# Edits to an antibody Fv directed at a DUF2922 domain-containing protein

Target, a DUF2922 domain-containing protein: MPTTKTLRLTFVTSDNKKASINVPEAAGDLEEVQVRDAMDKIANANVFERKGVDLYTKAQSAQYIERTTTSVFNDSKSM

Starting Fv, numbered sequentially along each chain: VH: QVQLVQSGAEVKKPGSSVKVSCKASGGTFSGYLIGWVRQAPGQGLEWMGVINPNNGSADYPQRFQGRVTITADESTATAYMELRSLRSDDTAVYYCARVPLLMILQPNGGYWGQGTLVTVSS VL: DIQMTQSPSSLSASVGDRVTITCRASDMSGFYFNWYQHKPGEAPKLLIYSASKLYTGVPSRFSGSGSGTDFTLTINNLQPEDFATYYCQQHFLIRSSFGGGTKVEIK

In silico complex, binder last:
């Protein structure tokens, strides 16, 4: 049963919208303080911009996303 | 298991350019950065720059600004580093690396290519 | 740019020795501190990340310490496979720099 774990970091943009960084293969044992510190450092660095908008200006939320795919059937001939 | 496979060794004359490729197999560049590092004989490791392959945005240290161009082709999972106006002191082994945004978030996300020797001689 | 001053540039040691390598960063802002091992003909190998965290599969005789601008890599009970060049690195997002390296040679 394949399972993937991604940490999604959501920030407020400089034009007051939302932008996310998806961190695949994230460490599974991160604590809130570690994630907040990492997000604050990303925001303070302010090195990511698109079309005049700073994307990651203030941390808003973080969540782990775990995806489990359970096969019901697979008729693929590449087997 | 991710592997970064670089193009083969090259011999170049001063004043020419070189373009080294770095292809990911068994993995993805998505969610990572691609960095380039070189080591000249008898010298230390030297950071050359980085690209975000999802949007093509690249950044270079001042000493390489204007001489290096790093690009990526997401469809082939391949990154490229071009160094122009070659000098004999550009003789080095050039490495690509898949680089986490922050190591603490993805400690196992980093991988290195095998290295590409570029020799610049007249 | 953050400058990394690493010392010593080289040292000679025997199997079983305790070796200490230091690195000083010119600026604290916006960096994370790592240690790499590099042997001729191989890609660099991560040993320590975030100043003191041991990378997966790295022997516990390696340890890192320090904060602010001053950092130390320690190798206890030096083994034959530990004769290599060691680099400190600051790496934060798109910014990175390496120290000058410390070559650890057999005495």
């Amino acid at each position: 049963m394949p399972t993937t774990k991604t940490l999604r970091l959501t920030f407020v943009t400089s034009d007051n919208k939302k932008a996310s960084i998806n961190v695949p293969e994230a460490a599974g044992d991160l604590e809130e303080v570690q994630v907040r510190d990492a997000m604050d450092k990303i925001a303070n660095a302010n090195v990511f911009e698109r079309k005049g908008v700073d994307l990651y200006t203030k941390a808003q939320s973080a969540q782990y996303i775990e995806r489990t795919t359970t096969s019901v059937f697979n008729d693929s001939k590449s087997m | 298991q991710v592997q970064l496979v670089q193009s083969g060794a090259e011999v170049k004359k001063p004043g020419s350019s070189v373009k080294v490729s770095c292809k990911a197999s068994g993995g993805t560049f998505s969610g990572y950065l691609i960095g380039w590092v070189r080591q000249a004989p008898g010298q230390g490791l030297e950071w050359m720059g980085v690209i975000n392959p999802n949007n093509g945005s690249a950044d270079y240290p001042q000493r390489f600004q204007g001489r290096v161009t790093i690009t990526a082709d997401e469809s082939t999972a391949t990154a490229y580093m071009e160094l122009r106006s070659l000098r004999s002191d550009d003789t080095a082994v050039y490495y690509c690396a898949r680089v986490p945004l922050l190591m603490i978030l993805q400690p196992n996300g980093g991988y290195w290519g095998q290295g590409t020797l570029v020799t610049v001689s007249s | 740019d953050i400058q990394m001053t690493q010392s010593p540039s080289s040292l000679s040691a025997s199997v079983g020795d305790r070796v200490t390598i230091t690195c000083r960063a010119s600026d604290m802002s916006g960096f994370y501190f790592n240690w790499y091992q590099h042997k001729p003909g191989e890609a660099p190998k991560l040993l320590i990340y975030s100043a003191s965290k041991l990378y997966t599969g790295v022997p516990s005789r390696f340890s890192g310490s320090g904060s602010g601008t001053d950092f130390t890599l320690t190798i206890n009970n030096l083994q034959p496979e530990d004769f290599a060049t060691y680099y400190c690195q600051q790496h934060f997002l798109i910014r990175s720099s390496f120290g000058g390296g410390t070559k650890v040679e057999i005495k």

All structures and binding changes described here are computed, and none has been confirmed by measurement.

## 1. CDR-H1 and CDR-L3

The first variant combines heavy-chain G31->V/Y32->F with light-chain I94->V. G31 grazes target N22 and P24, Y32 lies against target P24 and hydrogen-bonds to E25, and I94 contacts target F48. Compared with the starting design, the edits are predicted to reduce affinity. The complex cannot be placed reliably, so contacts offer no explanation.

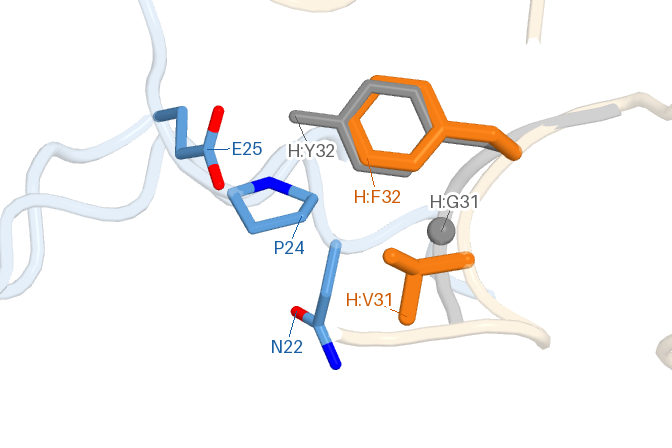
Heavy-chain G31->V/Y32->F beside target N22, P24 and E25, with old side chains gray, new ones orange and target residues blue. In every panel, a dashed line is a polar contact in that particular model; a bond that most other predictions lack is treated as absent in the text.

## 2. CDR-H2

Heavy-chain N54->Q/S57->T changes two residues that have no stable target contact. Predicted affinity improves, and both edits are carried forward.

Q54 hydrogen-bonds to the backbone of target N22 and, through its own backbone, to target R50. T57 rests on target F48 and bonds to the E49 backbone. Heavy-chain L33 and N52 also gain contact with F48, and heavy-chain T28 with target P24. The longer amide and added methyl group probably help the loop reach the target, though their contributions cannot be separated.

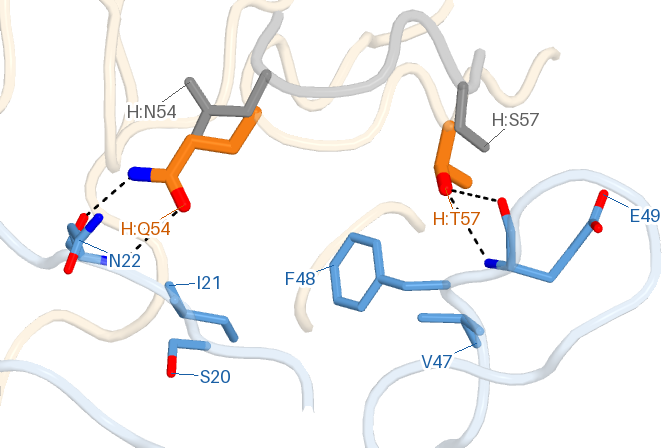
Heavy-chain N54->Q/S57->T near target N22, F48 and E49, with the old binder superimposed on the new pose.

## 3. CDR-H1

In heavy-chain G31->E/Y32->F/L33->F, the original G31 skims target N22 and P24, Y32 engages P24 and E25, and L33 contacts F48. The complex is predicted to form less readily than with the best design so far.

E31 reaches target P24, and F32 contacts P24 and E25 without the hydrogen bond. F33 makes only marginal contact with F48, which heavy-chain N52 and N55 also release, while heavy-chain T28 leaves P24. The added bulk may unsettle the neighboring loops.

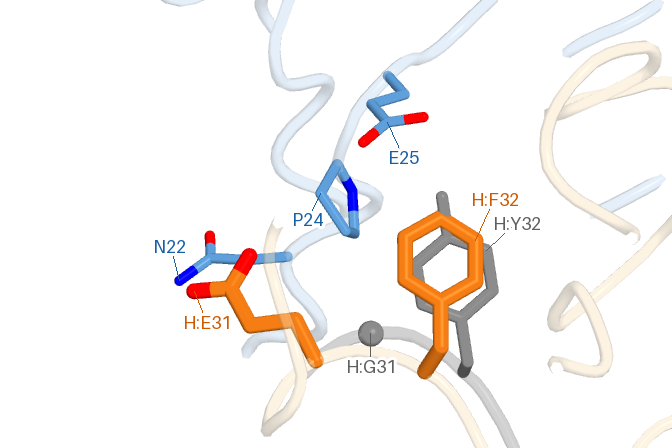
Heavy-chain G31->E/Y32->F beside target N22, P24 and E25.

## 4. CDR-H1 and CDR-L3

Heavy-chain T28->E/Y32->W is paired with light-chain L93->Y. T28 and Y32 touch target P24, Y32 also bonds to E25, and L93 contacts target I42 and V47. Computed binding is down against the best design so far.

E28 and W32 retain P24, but W32 meets E25 without a hydrogen bond, and Y93 keeps only I42. Heavy-chain L33 and N52 lose target F48, and heavy-chain N55 loses target L55. Reduced coverage of this hydrophobic patch is a plausible cause.

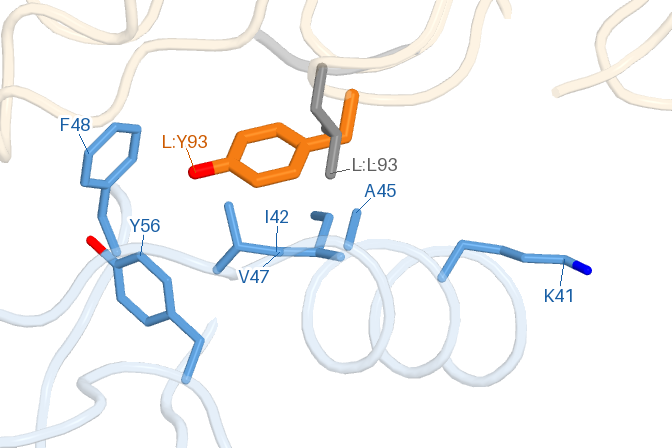
Light-chain L93->Y near target I42, V47 and F48.

## 5. CDR-H3 and CDR-L3

This variant joins heavy-chain I104->F/Q106->L to light-chain F92->E. I104 lightly touches target A27, L30 and Q34, Q106 contacts target V23 and bonds to the P24 backbone, and F92 covers target K41 and A45. Predicted affinity stands far below that of the best design so far.

No dependable binding geometry emerges. Leucine cannot make the side-chain hydrogen bond of glutamine, and glutamate replaces a nonpolar ring with a charge, so either could contribute.

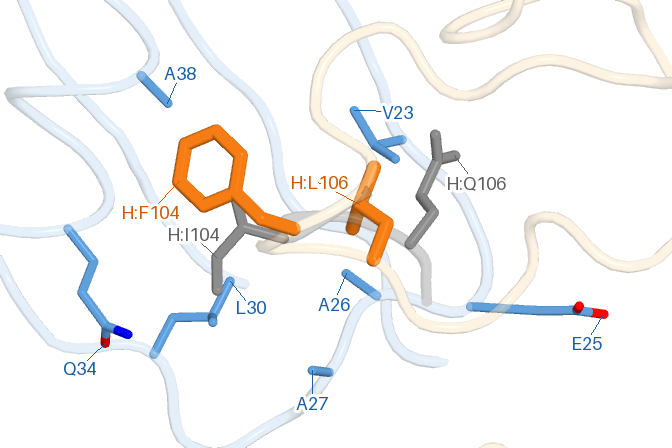
Heavy-chain I104->F/Q106->L near target V23, A27, L30 and Q34.

## 6. CDR-H1 and CDR-L1

Heavy-chain T28->S/Y32->F accompanies light-chain G30->D. T28 contacts target P24, Y32 contacts P24 and bonds to E25, and G30 has no lasting contact. Relative to the best design so far, the edits make the Fv a better predicted binder, and all three are kept.

S28 retains P24 and adds a hydrogen bond from its backbone to target E25, perhaps compensating for the lost tyrosine hydroxyl. F32 lies against both residues, while D30 stays unengaged. Heavy-chain L33 loses target F48 and heavy-chain T57 loses its bond to target E49, so the contacts explain the gain only partly.

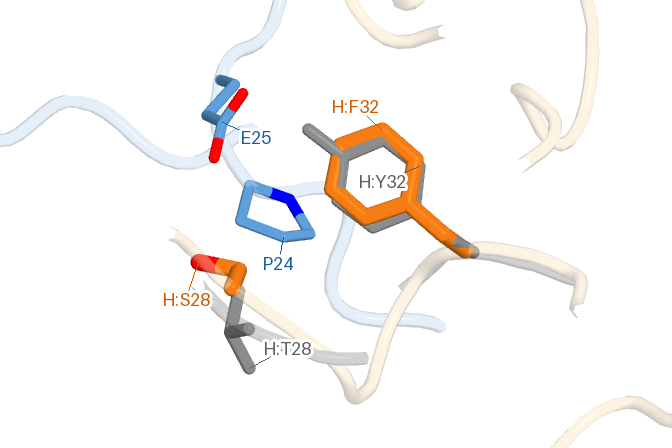
Heavy-chain T28->S/Y32->F beside target P24 and E25.

## 7. CDR-H1, CDR-H3 and CDR-L1

Heavy-chain G31->D/L105->Y is combined with light-chain Y32->H. G31 grazes target N22 and P24, L105 contacts target A38 and shares a backbone hydrogen bond with A27, and light-chain Y32 rests on target K41. The edits are predicted to reduce affinity sharply.

The position of the Fv becomes uncertain. Tyrosine may be too large for the space around heavy-chain 105, but the other edits could equally be responsible.

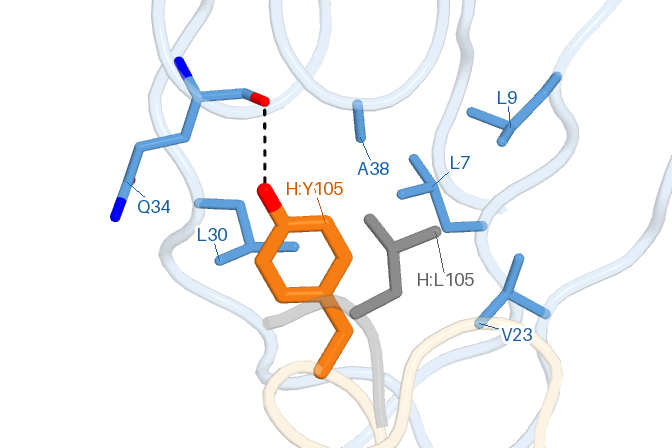
Heavy-chain L105->Y among target L7, L9, V23, L30, Q34 and A38.

## 8. CDR-H2 and CDR-H3

Heavy-chain N55->S/G109->S alters N55, which contacts target F48 and L55 and hydrogen-bonds to Y56, and G109, which has no stable contact. Predicted affinity worsens.

S55 only brushes target F48, E49, R50 and L55, and S109 remains unengaged, although heavy-chain L33 regains F48. The shorter side chain may reach less well in this design, or the loss of glycine may constrain CDR-H3.

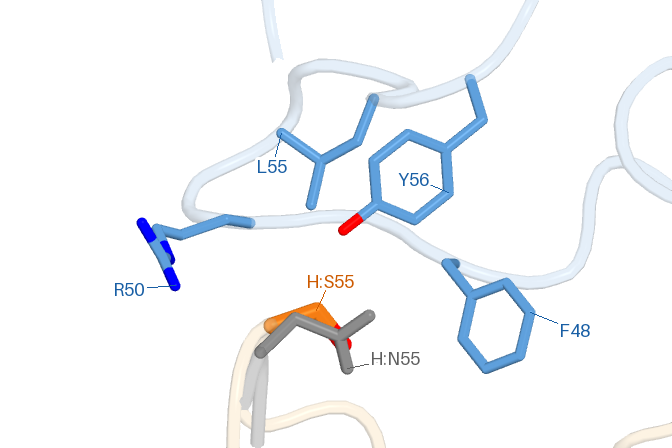
Heavy-chain N55->S near target F48, R50, L55 and Y56.

## 9. CDR-H3

Heavy-chain R98->N/L101->I replaces an arginine that forms a salt bridge with target E25 and a leucine that contacts target I21. The complex is predicted to form far less readily.

N98 makes no stable contact, and I101 shifts to target I42. Heavy-chain S28 also loses its bond to E25, while heavy-chain T57 recovers its bond to the target E49 backbone. A short, neutral amide cannot pair charges with glutamate, which likely matters, though the edit is not tested alone.

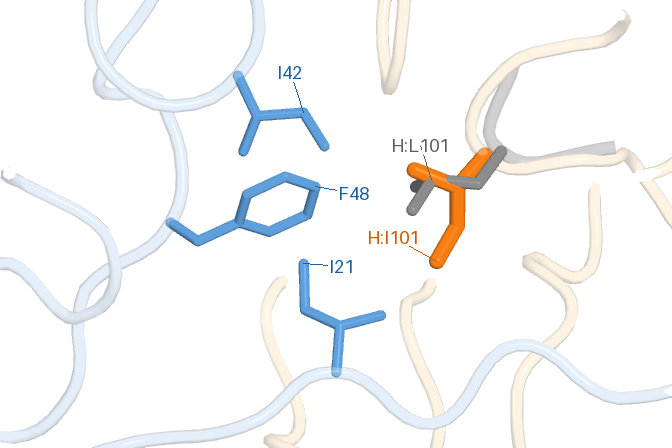
Heavy-chain L101->I near target I21, I42 and F48.

## 10. CDR-H2 and CDR-L3

Heavy-chain Q54->K comes with light-chain F92->Y. Q54 bonds to the backbone of target N22, and F92 covers target K41 and A45. Modelled binding is down against the best design so far.

Y92 keeps both contacts and adds a bond to the K41 backbone, but K54 finds no steady partner. Heavy-chain S28 releases target P24 and E25, and heavy-chain N55 releases F48. These losses appear to outweigh the new bond.

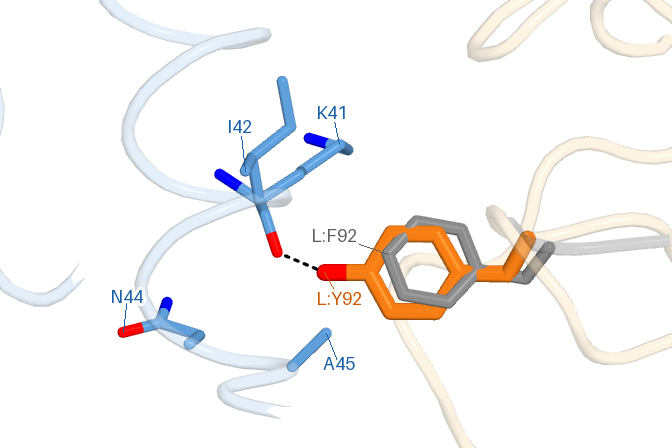
Light-chain F92->Y beside target K41, I42, N44 and A45.

## 11. CDR-H2 and CDR-H3

Heavy-chain N55->D/T57->S/I104->T changes three contacting residues. N55 engages target F48, L55 and Y56, T57 touches F48, and I104 touches L30. Expected affinity stands below that of the best design so far.

All three replacements make only glancing contact, and the hydrogen bond to Y56 disappears. Smaller or more polar side chains probably cover these nonpolar surfaces less well.

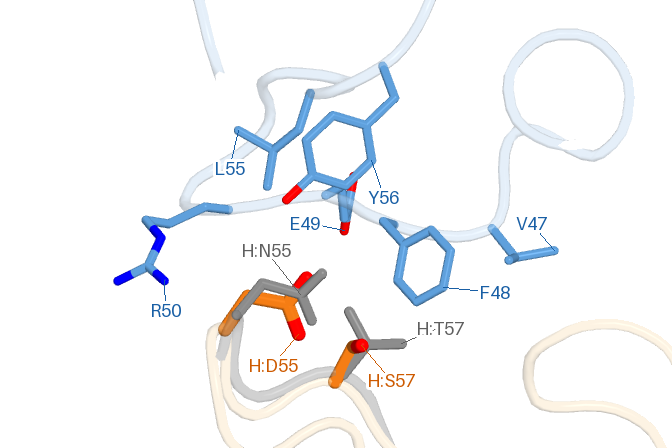
Heavy-chain N55->D/T57->S near target F48, R50, L55 and Y56.

## 12. CDR-H1 and CDR-H2

Heavy-chain F32->Y/T57->S restores two starting residues. F32 lies against target P24 and E25, and T57 against F48. The reversions make the Fv a poorer predicted binder.

Y32 hydrogen-bonds to E25 and the P24 backbone, but heavy-chain S28 loses its own bond to E25. S57 only skims F48 and E49, and heavy-chain N55 leaves F48. As in variant 11, removing the threonine methyl may weaken the hold on that ring.

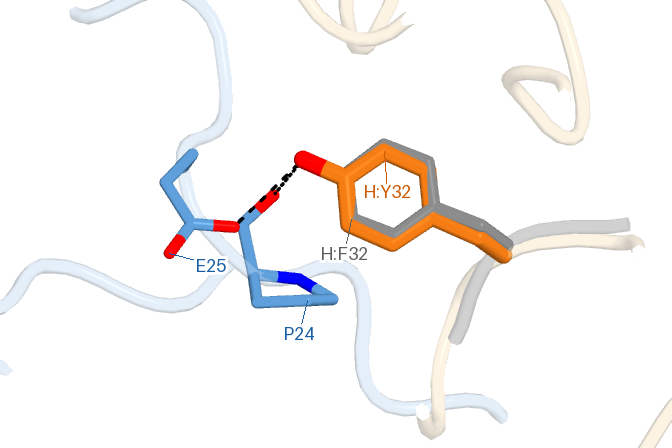
Heavy-chain F32->Y beside target P24 and E25.

## 13. CDR-H2, CDR-H3 and CDR-L3

Heavy-chain N52->W/I104->L is joined by light-chain L93->F. N52 contacts target F48, I104 contacts L30, and L93 contacts I42 and V47. The edits are predicted to roughly preserve affinity and are not retained.

W52 spans target I21, F48 and Y56, F93 moves to I21 and F48, and light-chain F92 gains I42. However, L104 touches the target only lightly, and heavy-chain N55 loses its hold on target F48, L55 and Y56. Gains and losses seem to cancel.

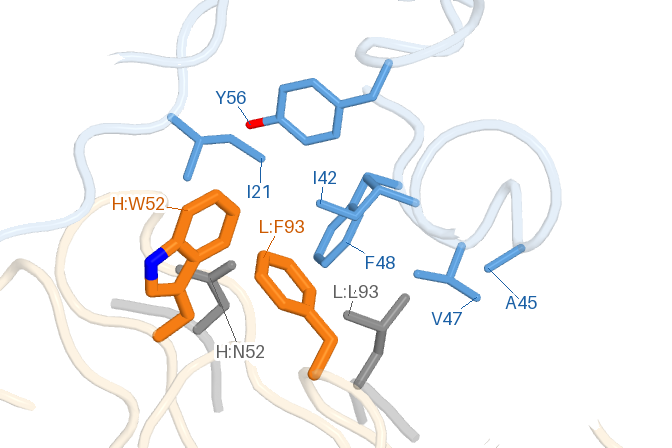
Heavy-chain N52->W and light-chain L93->F near target I21, I42, V47, F48 and Y56.

## 14. CDR-H2, CDR-L2 and CDR-L3

Heavy-chain N52->F is combined with light-chain K53->S/I94->L. N52 contacts target F48, K53 has no stable contact, and I94 contacts target V47 and F48. Predicted affinity improves, and this variant becomes the best design so far.

F52 bridges target I21 and F48, L94 keeps V47 and F48, and S53 stays unengaged. Heavy-chain Q54 gains contact with target I21 and N22, while heavy-chain N55 gives up F48 but holds target L55 and Y56. Phenylalanine may cover this hydrophobic patch with less disturbance than tryptophan, although no edit is isolated.

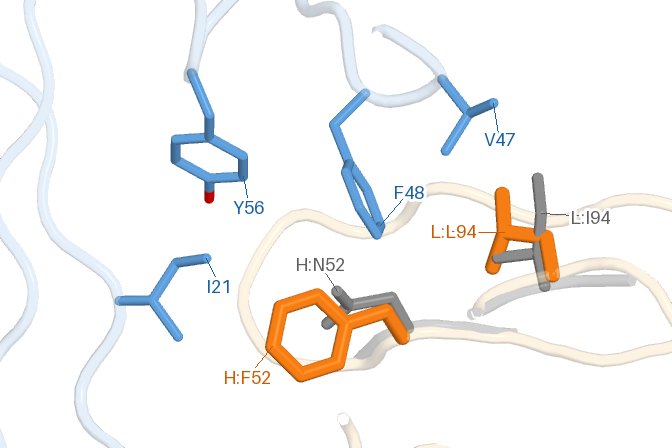
Heavy-chain N52->F and light-chain I94->L near target I21, V47, F48 and Y56.

## 15. CDR-H2 and CDR-H3

Heavy-chain N55->S/G110->N replaces N55, which contacts target L55 and bonds to Y56, and the unengaged G110. The complex is predicted to form about as readily, and neither edit is kept.

S55 touches target F48 and Y56 without the hydrogen bond, and N110 makes no stable contact. Heavy-chain F52 gains Y56, heavy-chain T57 bonds to the target E49 backbone, and light-chain L93 gains F48, while heavy-chain Q54 loses target I21. The neighbors may compensate for serine better than in variant 8.

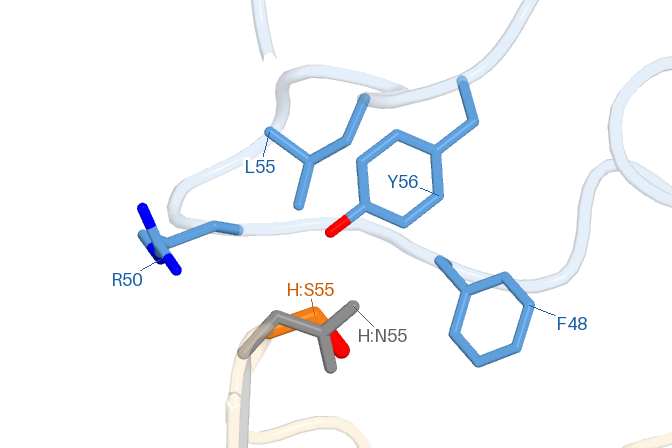
Heavy-chain N55->S near target F48, R50, L55 and Y56.

## 16. CDR-H2 and CDR-H3

In heavy-chain N55->S/V99->F/M103->P, only N55 starts with steady contacts, to target L55 and Y56. Computed binding is essentially flat, so the best design so far is unchanged.

S55 rests against Y56, and F99 and P103 remain unengaged. Heavy-chain S28, Q54 and T57 gain hydrogen bonds to target E25, R50 and E49, respectively. Q54 loses target I21 and light-chain F92 loses target A45, which may offset those gains.

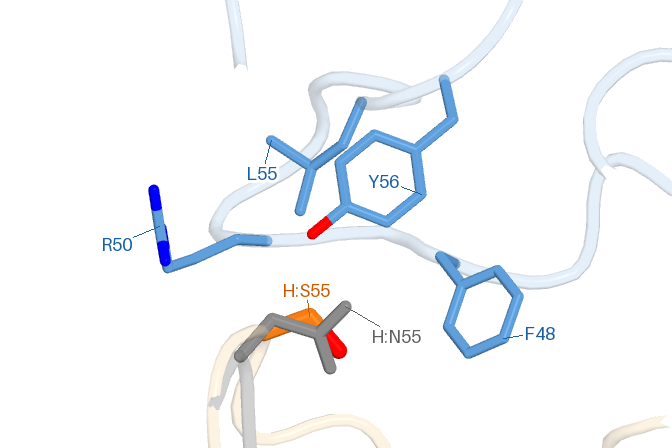
Heavy-chain N55->S beside target F48, R50, L55 and Y56.

## 17. CDR-H1 and CDR-H3

Heavy-chain G31->S/I104->L/P107->V alters G31, which grazes target N22 and P24, I104, which contacts L30, and P107, which contacts A27. Predicted affinity stands far below that of the best design so far.

S31 bonds to the target N22 backbone and touches P24, L104 contacts L30 and Q34, and heavy-chain N108 bonds to E25. Yet V107 only brushes A27, heavy-chain S28 and F32 lose their hold on E25, and heavy-chain Q54 loses I21. Replacing a rigid proline or a flexible glycine may distort the loops despite the added bonds.

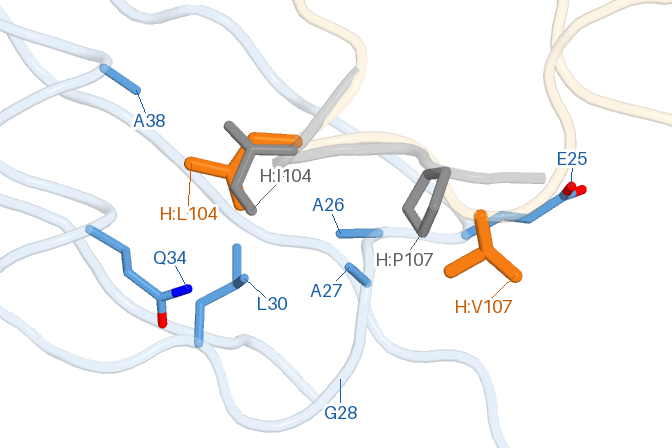
Heavy-chain I104->L/P107->V near target E25, A27, L30 and Q34.

## Final design and target preferences

Variant 14 is the best design overall. It carries heavy-chain T28->S/Y32->F/N52->F/N54->Q/S57->T and light-chain G30->D/K53->S/I94->L. It is predicted to bind far better than the starting Fv, with a confidently modelled interface.

Final sequence: VH: QVQLVQSGAEVKKPGSSVKVSCKASGGSFSGFLIGWVRQAPGQGLEWMGVIFPQNGTADYPQRFQGRVTITADESTATAYMELRSLRSDDTAVYYCARVPLLMILQPNGGYWGQGTLVTVSS VL: DIQMTQSPSSLSASVGDRVTITCRASDMSDFYFNWYQHKPGEAPKLLIYSASSLYTGVPSRFSGSGSGTDFTLTINNLQPEDFATYYCQQHFLLRSSFGGGTKVEIK

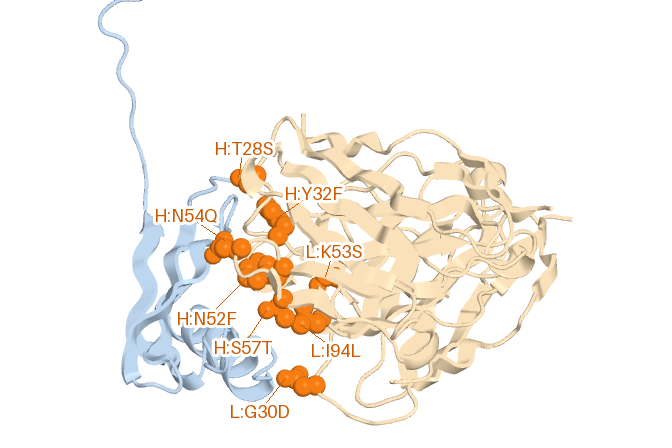
The final complex, with the target pale blue, the binder pale orange and side chains that differ from the start shown as orange spheres.

The predictions favor nonpolar coverage of target I21, V47 and F48, supplied by an aromatic ring at heavy-chain 52, leucines at heavy-chain 101 and light-chain 94, and threonine at heavy-chain 57. Beside this patch, heavy-chain Q54 offers an amide to the target N22 backbone. Heavy-chain 55 accommodates asparagine or, in the final design's setting, serine.

Around target P24 and E25, the favored arrangement is a positive charge at heavy-chain 98, serine at 28 and phenylalanine at 32. Heavy-chain L102, I104, L105, Q106 and P107 fit against target V23, A27, L30, A38 and I42, with L105 and Q106 bonding to the target backbone. Light-chain Y32, F92 and L93 cover target K41, I42 and A45 with aromatic and aliphatic side chains.

Because every variant combines edits, the cautions are inferences. The predictions argue against removing the heavy-chain R98 salt bridge, replacing heavy-chain G31 or residues 105 to 107, shortening heavy-chain T57, and placing a charge at heavy-chain 54 or light-chain 92. They also suggest avoiding new hydrogen bonds that come at the expense of established contacts with target E25 and F48.